# Mutating a minibinder against an Acer MATH domain

The starting design is a 76-residue minibinder that sets its strands and loops against a MATH domain-containing protein from Acer.

Target: MFSFTYVGCCRKIQLYPKGRRHGNGSHLSLYLVTVDSTTLSPASKIYAEFTLRILDQVQARHIAGKGNYWYSASNPETGWARFATTSYFNQHGNGLLVKDVCLVEAEVTIHGIASAL

Starting binder: MTTTYTVRYIEAPTGDPDSIPSLEVLDPDGRLAGVVYLDFARGRVDVEIEDVPLRDLPALLRAMAAGLEEVRRARQ

The predicted pose of the binder on its target:
């Protein structure tokens, strides 16, 4: 597992190169996780659009997944257990892993925050 | 008491030609209860069920079936 903290949003990207859960052994798993550096109210939810990418460092043919999610204290993560096949990721000559470097990226747009009264 | 599930269609990530879409099945709290991976090229699905109470399993399976029917209808 690799984790990257996103500054100012208390979020991190979790990459599982050998997969996690339903992707174990066959896929690379990739998640966006809200890290609670400030306490979220149990009734609070954050609605966001997000894109997760593994960057193609050669031809810009990135692997990208796009979605939306209601983040909450009880649902702090979203992503794909089957983000990319391990065969595609490890293929020599594509730009996803270059000199042992893999670049991952998250783009997040927060649309709203809801709280129960 | 019958748990009501929400089914969401999740697009496959782009860029990997072997990526496949899925249906996410969420409980009323928004937690993932199951996933149906849609392998259209092979005409099959992979079904994964999270740790849900046994009494809720029939409702979960019915929600998965309804989601699959919606996908089939949309593709005809």
């Amino acid at each position: 597992m690799f984790s990257f903290t996103y500054v100012g949003c208390c979020r991190k990207i979790q990459l599982y190169p050998k997969g996690r859960r339903h992707g174990n052994g066959s896929h690379l798993s990739l998640y966006l996780v809200t890290v609670d550096s400030t306490t979220l109210s149990p009734a609070s939810k954050i609605y966001a659009e997000f894109t997760l990418r593994i960057l193609d460092q050669v031809q810009a043919r990135h692997i990208a997944g796009k979605g939306n999610y209601w983040y909450s204290a009880s649902n702090p993560e979203t992503g794909w257990a089957r983000f990319a096949t391990t065969s595609y990721f490890n293929q020599h000559g594509n730009g996803l892993l270059v000199k042992d470097v893999c670049l991952v990226e998250a783009e997040v747009t927060i649309h709203g925050i809801a709280s129960a009264l | 008491m019958t748990t009501t599930y929400t089914v969401r269609y999740i697009e496959a990530p782009t860029g990997d030609p072997d990526s496949i879409p899925s249906l996410e099945v969420l409980d009323p709290d928004g937690r993932l209860a199951g996933v149906v991976y849609l392998d259209f090229a092979r005409g099959r699905v992979d079904v994964e069920i999270e740790d849900v109470p046994l009494r809720d399993l029939p409702a979960l399976l019915r929600a998965m079936a309804a989601g699959l029917e919606e996908v089939r209808r949309a593709r005809q």

The binder loop from P13 to P17 lies along target A64, G65, W80, F83, T85 and Y88. Binder Y37, D46, E48 and E50 meet a basic patch formed by target R21, H22 and R82. All structures and binding changes here are computed predictions, not experimental observations.

Each variant is made from the parent sequence, meaning the best design so far, and only improvements are carried forward.

## T14N and G15I

Binder T14 hydrogen-bonds to the backbone of target A64, and the G15 backbone bonds to target Y88. Is the binder predicted to bind better with T14N and G15I?

Result: No, far worse. The model finds no reliable pose. Branched isoleucine may strain the loop, though losing threonine could also matter.

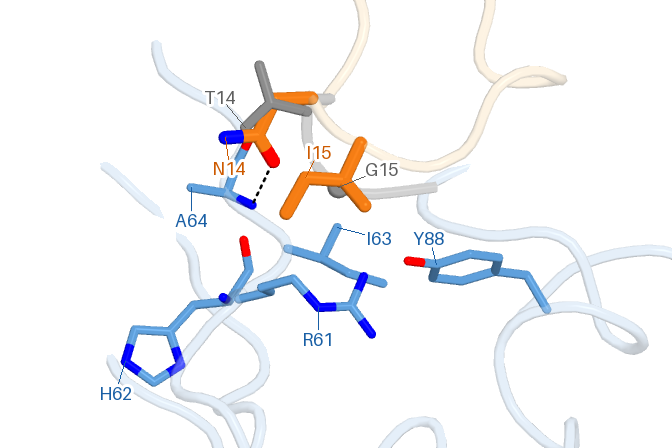
T14N and G15I, with old side chains gray, new ones orange, and target R61, H62, I63, A64 and Y88 blue. Here and below, any dashes link polar atoms that lie close in one sampled model; some don't hold up in repeat predictions, and the text doesn't count them.

## P13Q, R31L and Y37S

Binder P13 rests on target G65, W80 and F83, R31 grazes target S74 and N75, and Y37 contacts target H22 and R82. Would modelled binding be better or worse after these mutations?

Result: Far worse. The binder's placement becomes uncertain, plausibly because two packing rings give way to polar side chains.

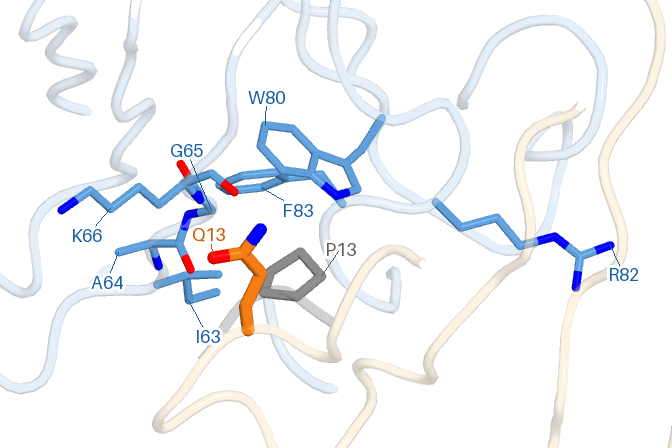
P13Q, overlaid on the parent's pose, near target G65, W80 and F83.

## G15N and D16T

Binder G15 bonds through its backbone to target Y88, while D16 hydrogen-bonds to target T85 and leans on Y88. Do G15N and D16T cost any predicted binding?

Result: No, binding gains, and this becomes the parent sequence. N15 lies against target R61 and hydrogen-bonds to it and the H62 backbone. T16 packs against target I63 and Y88. Together, these contacts seem to outweigh the lost bonds.

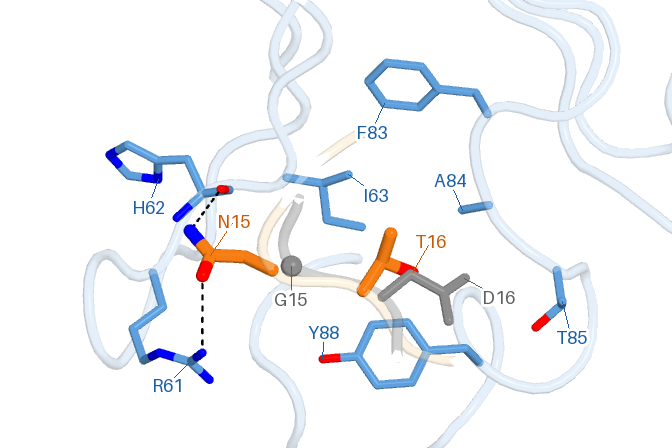
G15N and D16T among target R61, H62, I63, T85 and Y88.

## I20E, D39W and D46Y

Binder I20 and D39 make no lasting target contact, and D46 forms a salt bridge with target R82. Is modelled complex formation favoured or disfavoured by these mutations?

Result: Favoured, and all three join the parent sequence. W39 covers target H22, H27 and R82 and hydrogen-bonds to H22, which Y46 also touches. Target R82 gains hydrogen bonds to binder S22 and the E20 and P21 backbones. Aromatic packing and these bonds probably repay the lost salt bridge.

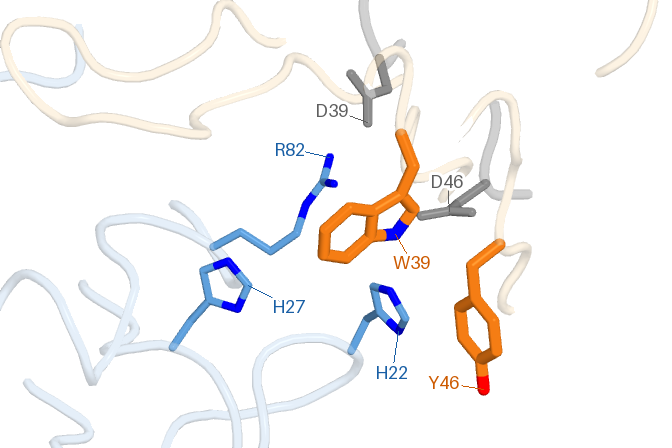
D39W and D46Y beside target H22, H27 and R82.

## Y37R and E48A

Binder Y37 lies against target H22, A81 and R82, while E48 pairs with target R21 and bonds to the H22 backbone. How does this variant stack up against the parent sequence on predicted binding?

Result: Far behind it. R37 retains some packing but puts positive charge beside target R82, and A48 loses contact. Despite a new E20 salt bridge, R82 loses its hydrogen bonds to binder residues 20–22. Repulsion and lost bonds are likely causes.

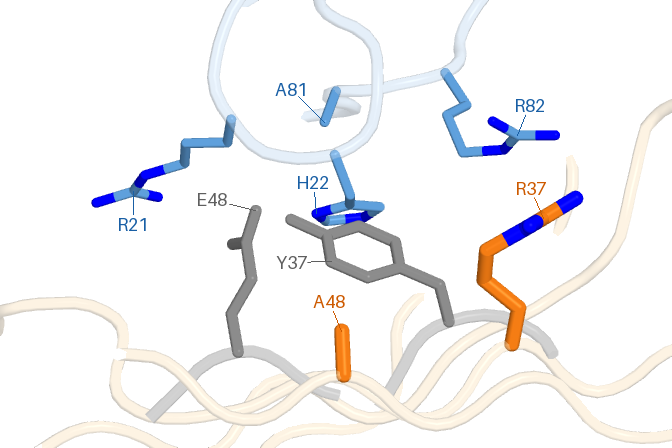
Y37R and E48A near target R21, H22, A81 and R82.

## E11Q and L32Q

The backbone of binder E11 bonds to target W80, and L32 brushes target R21. Is the binder expected to bind better with E11Q and L32Q?

Result: No, worse. Both contacts persist, so they do not explain the decline.

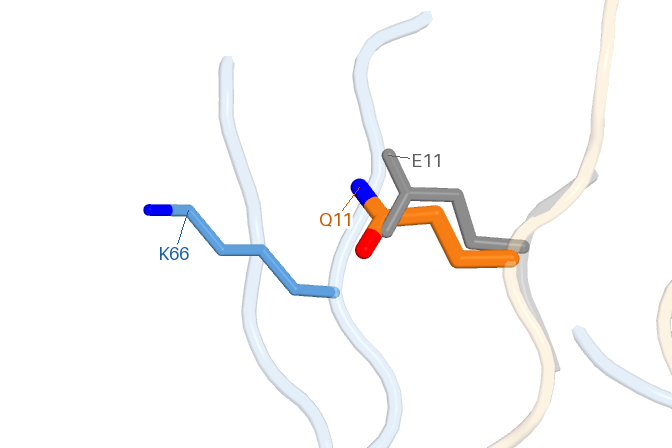
E11Q beside target K66.

## W39L and E50A

Binder W39 covers target H22, H27 and R82, and E50 forms a salt bridge with target R21. Would predicted binding be better or worse after W39L and E50A?

Result: Much worse. L39 only grazes R82, A50 makes no lasting contact, and binder residues 20–22 lose their bonds to R82. The smaller side chains probably loosen the hold on both arginines of the basic patch.

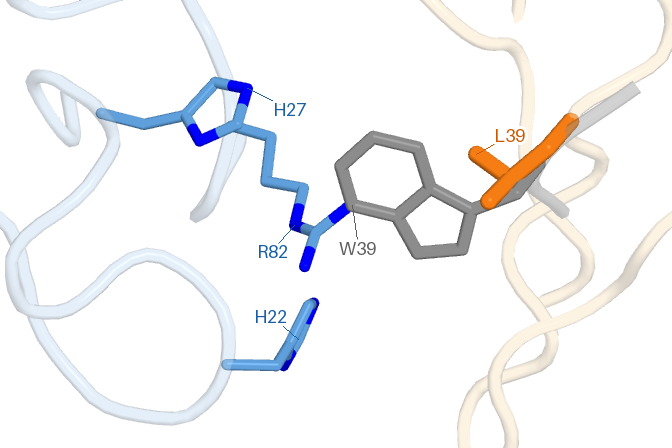
W39L beside target H22, H27 and R82.

## N15H, P21E and L26N

Binder N15 bonds to target R61 and H62, the P21 backbone bonds to target R82, and L26 grazes target N75. Do these mutations cost anything in computed binding?

Result: Yes, a great deal. H15 keeps the H62 bond, but E21 and N26 make no stable contact and the binder shifts. Replacing proline may loosen the segment holding target R82, which also loses its bonds to binder E20 and S22.

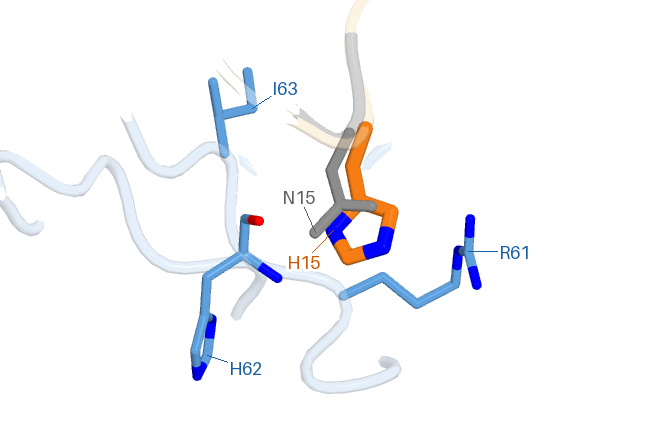
N15H near target R61, H62 and I63.

## E20K, L32M and Y46F

The binder E20 backbone bonds to target R82, L32 brushes target R21, and Y46 rests on target H22. Is predicted complex formation favoured or disfavoured by these mutations?

Result: Strongly disfavoured. M32 reaches H22 and F46 lies against R82, but binder residues 20–22 lose their bonds to R82. Lysine's positive charge may push this segment away from the arginine.

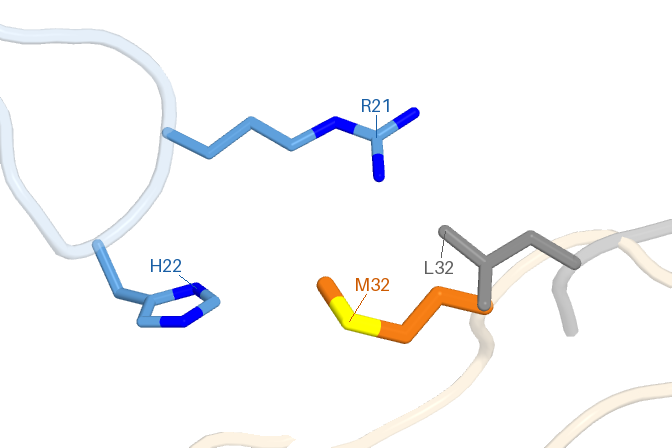
L32M near target R21 and H22.

## D18E, G30E and E48M

Binder D18 grazes target T85, the G30 backbone bonds to target N75, and E48 engages target R21 and H22. How does this variant compare with the parent sequence on modelled binding?

Result: Far behind it. E18 leans on T85 and E30 gains a salt bridge with target K45. However, M48 offers only packing against H22, and binder S22 loses its bond to target R82. Losses at the basic patch appear to outweigh the gains elsewhere.

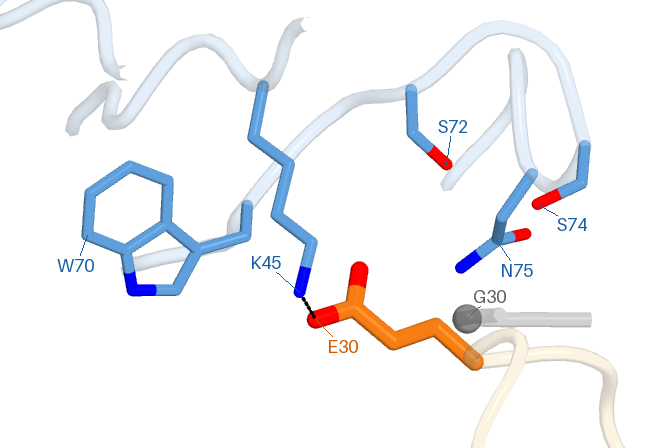
G30E among target K45, W70, S72, S74 and N75.

## Y9F and G30S

Binder Y9 lightly contacts target Y69, and the G30 backbone bonds to target N75. Is the binder predicted to bind better with Y9F and G30S?

Result: No, far worse. No dependable pose emerges, leaving the cause unclear. The loop may need glycine's backbone freedom, or the tyrosine hydroxyl may support the fold.

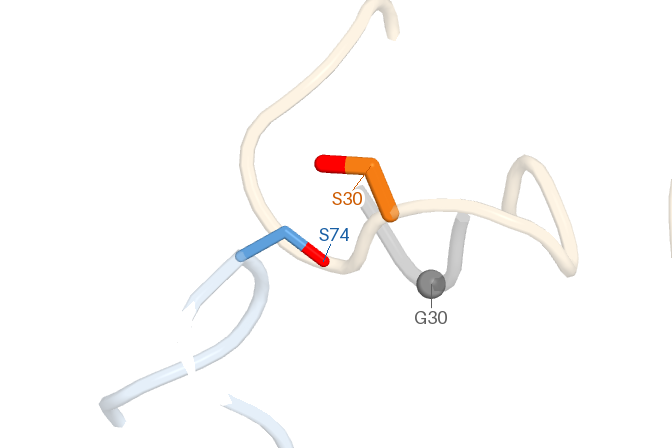
G30S, overlaid on the parent's pose, near target S74.

## E11I and N15V

The binder E11 backbone bonds to target W80, and N15 bonds to target R61 and H62. Would computed binding be better or worse after E11I and N15V?

Result: Far worse. The model cannot place the binder reliably. Valine's side chain cannot hydrogen-bond and, like the isoleucine tried at 15, branches close to the backbone, which may disturb this loop. E11I could also contribute.

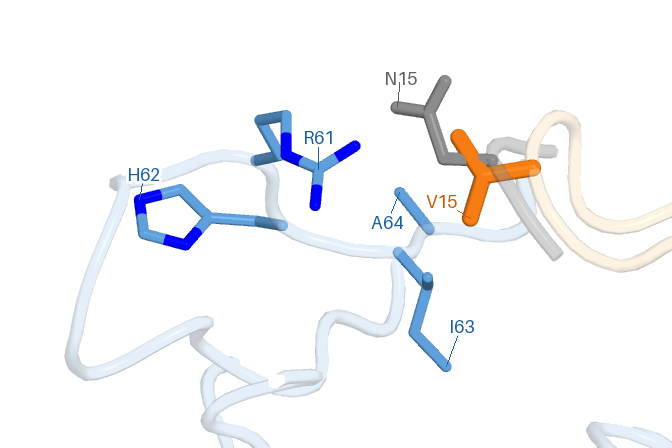
N15V near target R61, H62, I63 and A64.

## P13A, S22D and E48D

Binder P13 rests on target W80 and F83, S22 bonds to target R82, and E48 engages target R21 and H22. Do these mutations cost any predicted binding?

Result: Yes, much is lost. D22 forms a salt bridge with R82, but A13 loses W80 and D48 has no lasting contact. Aspartate keeps the charge at 48 yet seems too short to reach R21.

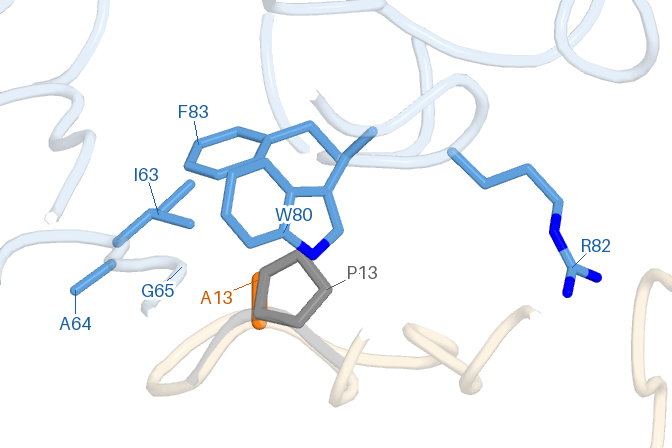
P13A near target G65, W80, R82 and F83.

## E11D and E20W

Binder E11 and E20 bond through their backbones to target W80 and R82, respectively. Is modelled complex formation favoured or disfavoured by E11D and E20W?

Result: Strongly disfavoured. D11 keeps its bond. W20 lies against R82, but the hydrogen bonds from binder residues 20–22 disappear, suggesting that the bulky ring disrupts this arrangement.

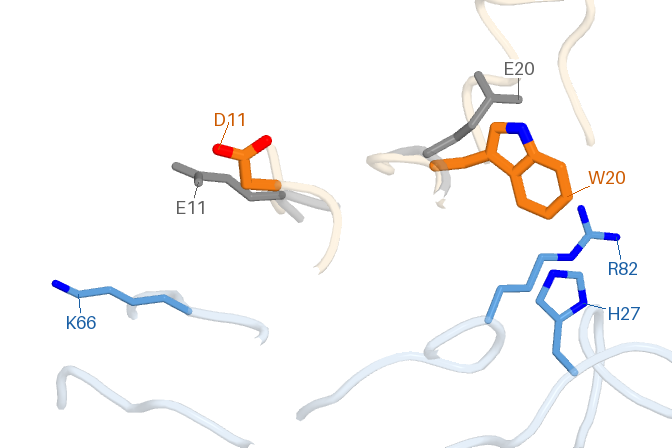
E11D and E20W with target H27, K66 and R82.

## V25A and V35T

Binder V25 and V35 sit in the second and third strands, without lasting target contact. How does this variant stack up against the parent sequence on predicted binding?

Result: Ahead of it, so both mutations are carried forward. Neither A25 nor T35 engages the target, so contacts do not explain the gain. A subtle adjustment of the binder's sheet is one possibility.

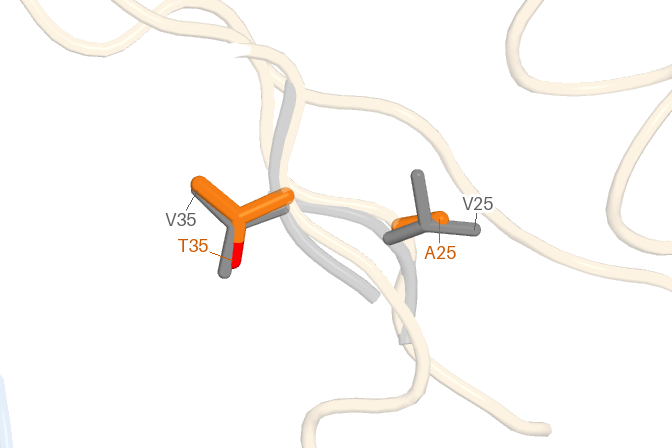
V25A and V35T, with no target residue near enough to show.

## R8I, R31T and W39F

Binder R8 bonds to the backbone of target N68, R31 brushes target S74, and W39 covers target H22, H27 and R82. Is the binder expected to bind better with these mutations?

Result: No, far worse. Its position on the target becomes uncertain. Neither isoleucine nor phenylalanine can supply a side-chain hydrogen bond, so the anchors at N68 and H22 may both weaken.

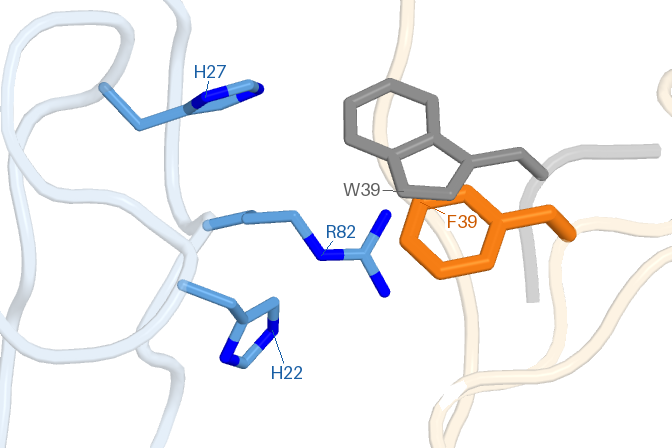
W39F beside target H22, H27 and R82.

## N15G and E50W

Binder N15 bonds to the backbone of target H62, and E50 pairs with target R21. Would modelled binding be better or worse after N15G and E50W?

Result: Much worse. G15 only skims target H62, I63 and Y88. W50 rests on R21, but that arginine loses its salt bridges to both binder positions 48 and 50. Packing seems a poor substitute for charge pairing here, though the lost H62 bond may also matter.

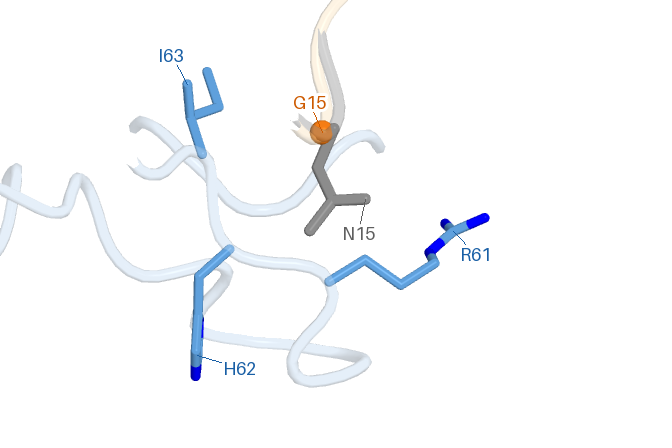
N15G near target R61, H62 and I63.

## E11M, P17I and Y37M

The binder E11 backbone bonds to target W80, P17 rests on target Y88, and Y37 lies against target H22, A81 and R82. Do these mutations cost anything in predicted binding?

Result: Yes, the loss is large. No reliable complex emerges. Removing proline's rigidity and tyrosine's flat face may unsettle two parts of the interface at once.

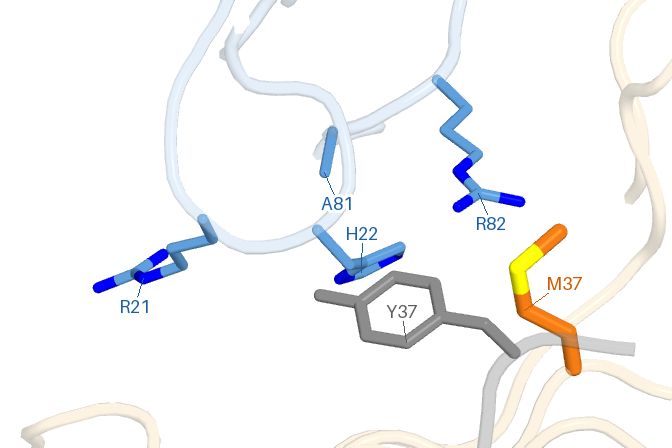
Y37M near target R21, H22, A81 and R82.

## T16I, E24K and E50L

Binder T16 packs against target I63 and Y88, E24 grazes target G79, and E50 pairs with target R21. Is computed complex formation favoured or disfavoured by these mutations?

Result: Strongly disfavoured. The binder has no well-defined placement. Removing two acids and adding a lysine probably suits this basic surface poorly, and isoleucine may crowd position 16.

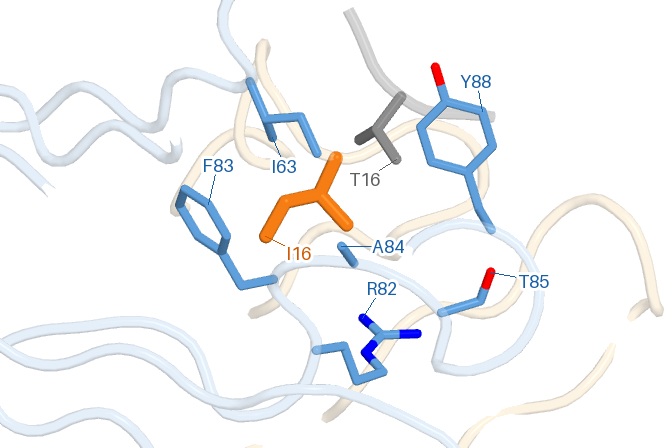
T16I, overlaid on the parent's pose, near target I63, F83, T85 and Y88.

## The final design

The best design carries G15N, D16T, I20E, V25A, V35T, D39W and D46Y. It is predicted to bind far better than the starting design, with a confidently modelled interface.

Final binder: MTTTYTVRYIEAPTNTPDSEPSLEALDPDGRLAGTVYLWFARGRVYVEIEDVPLRDLPALLRAMAAGLEEVRRARQ

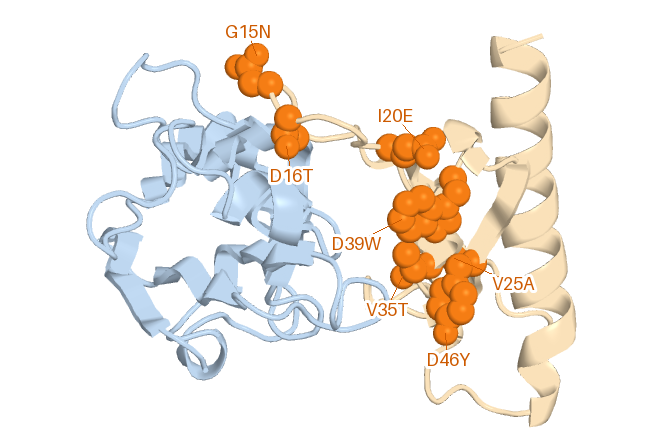
The final complex, with the target pale blue, the binder pale orange and the mutated side chains as orange spheres.

## What this target wants

At the basic patch, the predictions favour aromatic side chains alongside acids. Binder Y37, W39 and Y46 surround target H22, with Y37 and W39 also covering R82, while glutamates at 48 and 50 reach target R21. Binder S22 and the backbones of E20, P21 and L38 hydrogen-bond to R82.

Along the neighbouring surface, they favour binder I10 and P13 against target W80, and T16 and P17 against target Y88. Polar side chains on binder R8, T14 and N15 bond to the target's backbone.

Most mutations are tested only in groups, so individual blame is uncertain. Still, the predictions argue against positive charge near target R82, branched hydrophobic residues at binder position 15, and shortening or neutralising the glutamates facing target R21. Variants that replace binder E11, G30, the interface prolines or the rings at 37 and 39 all fare worse.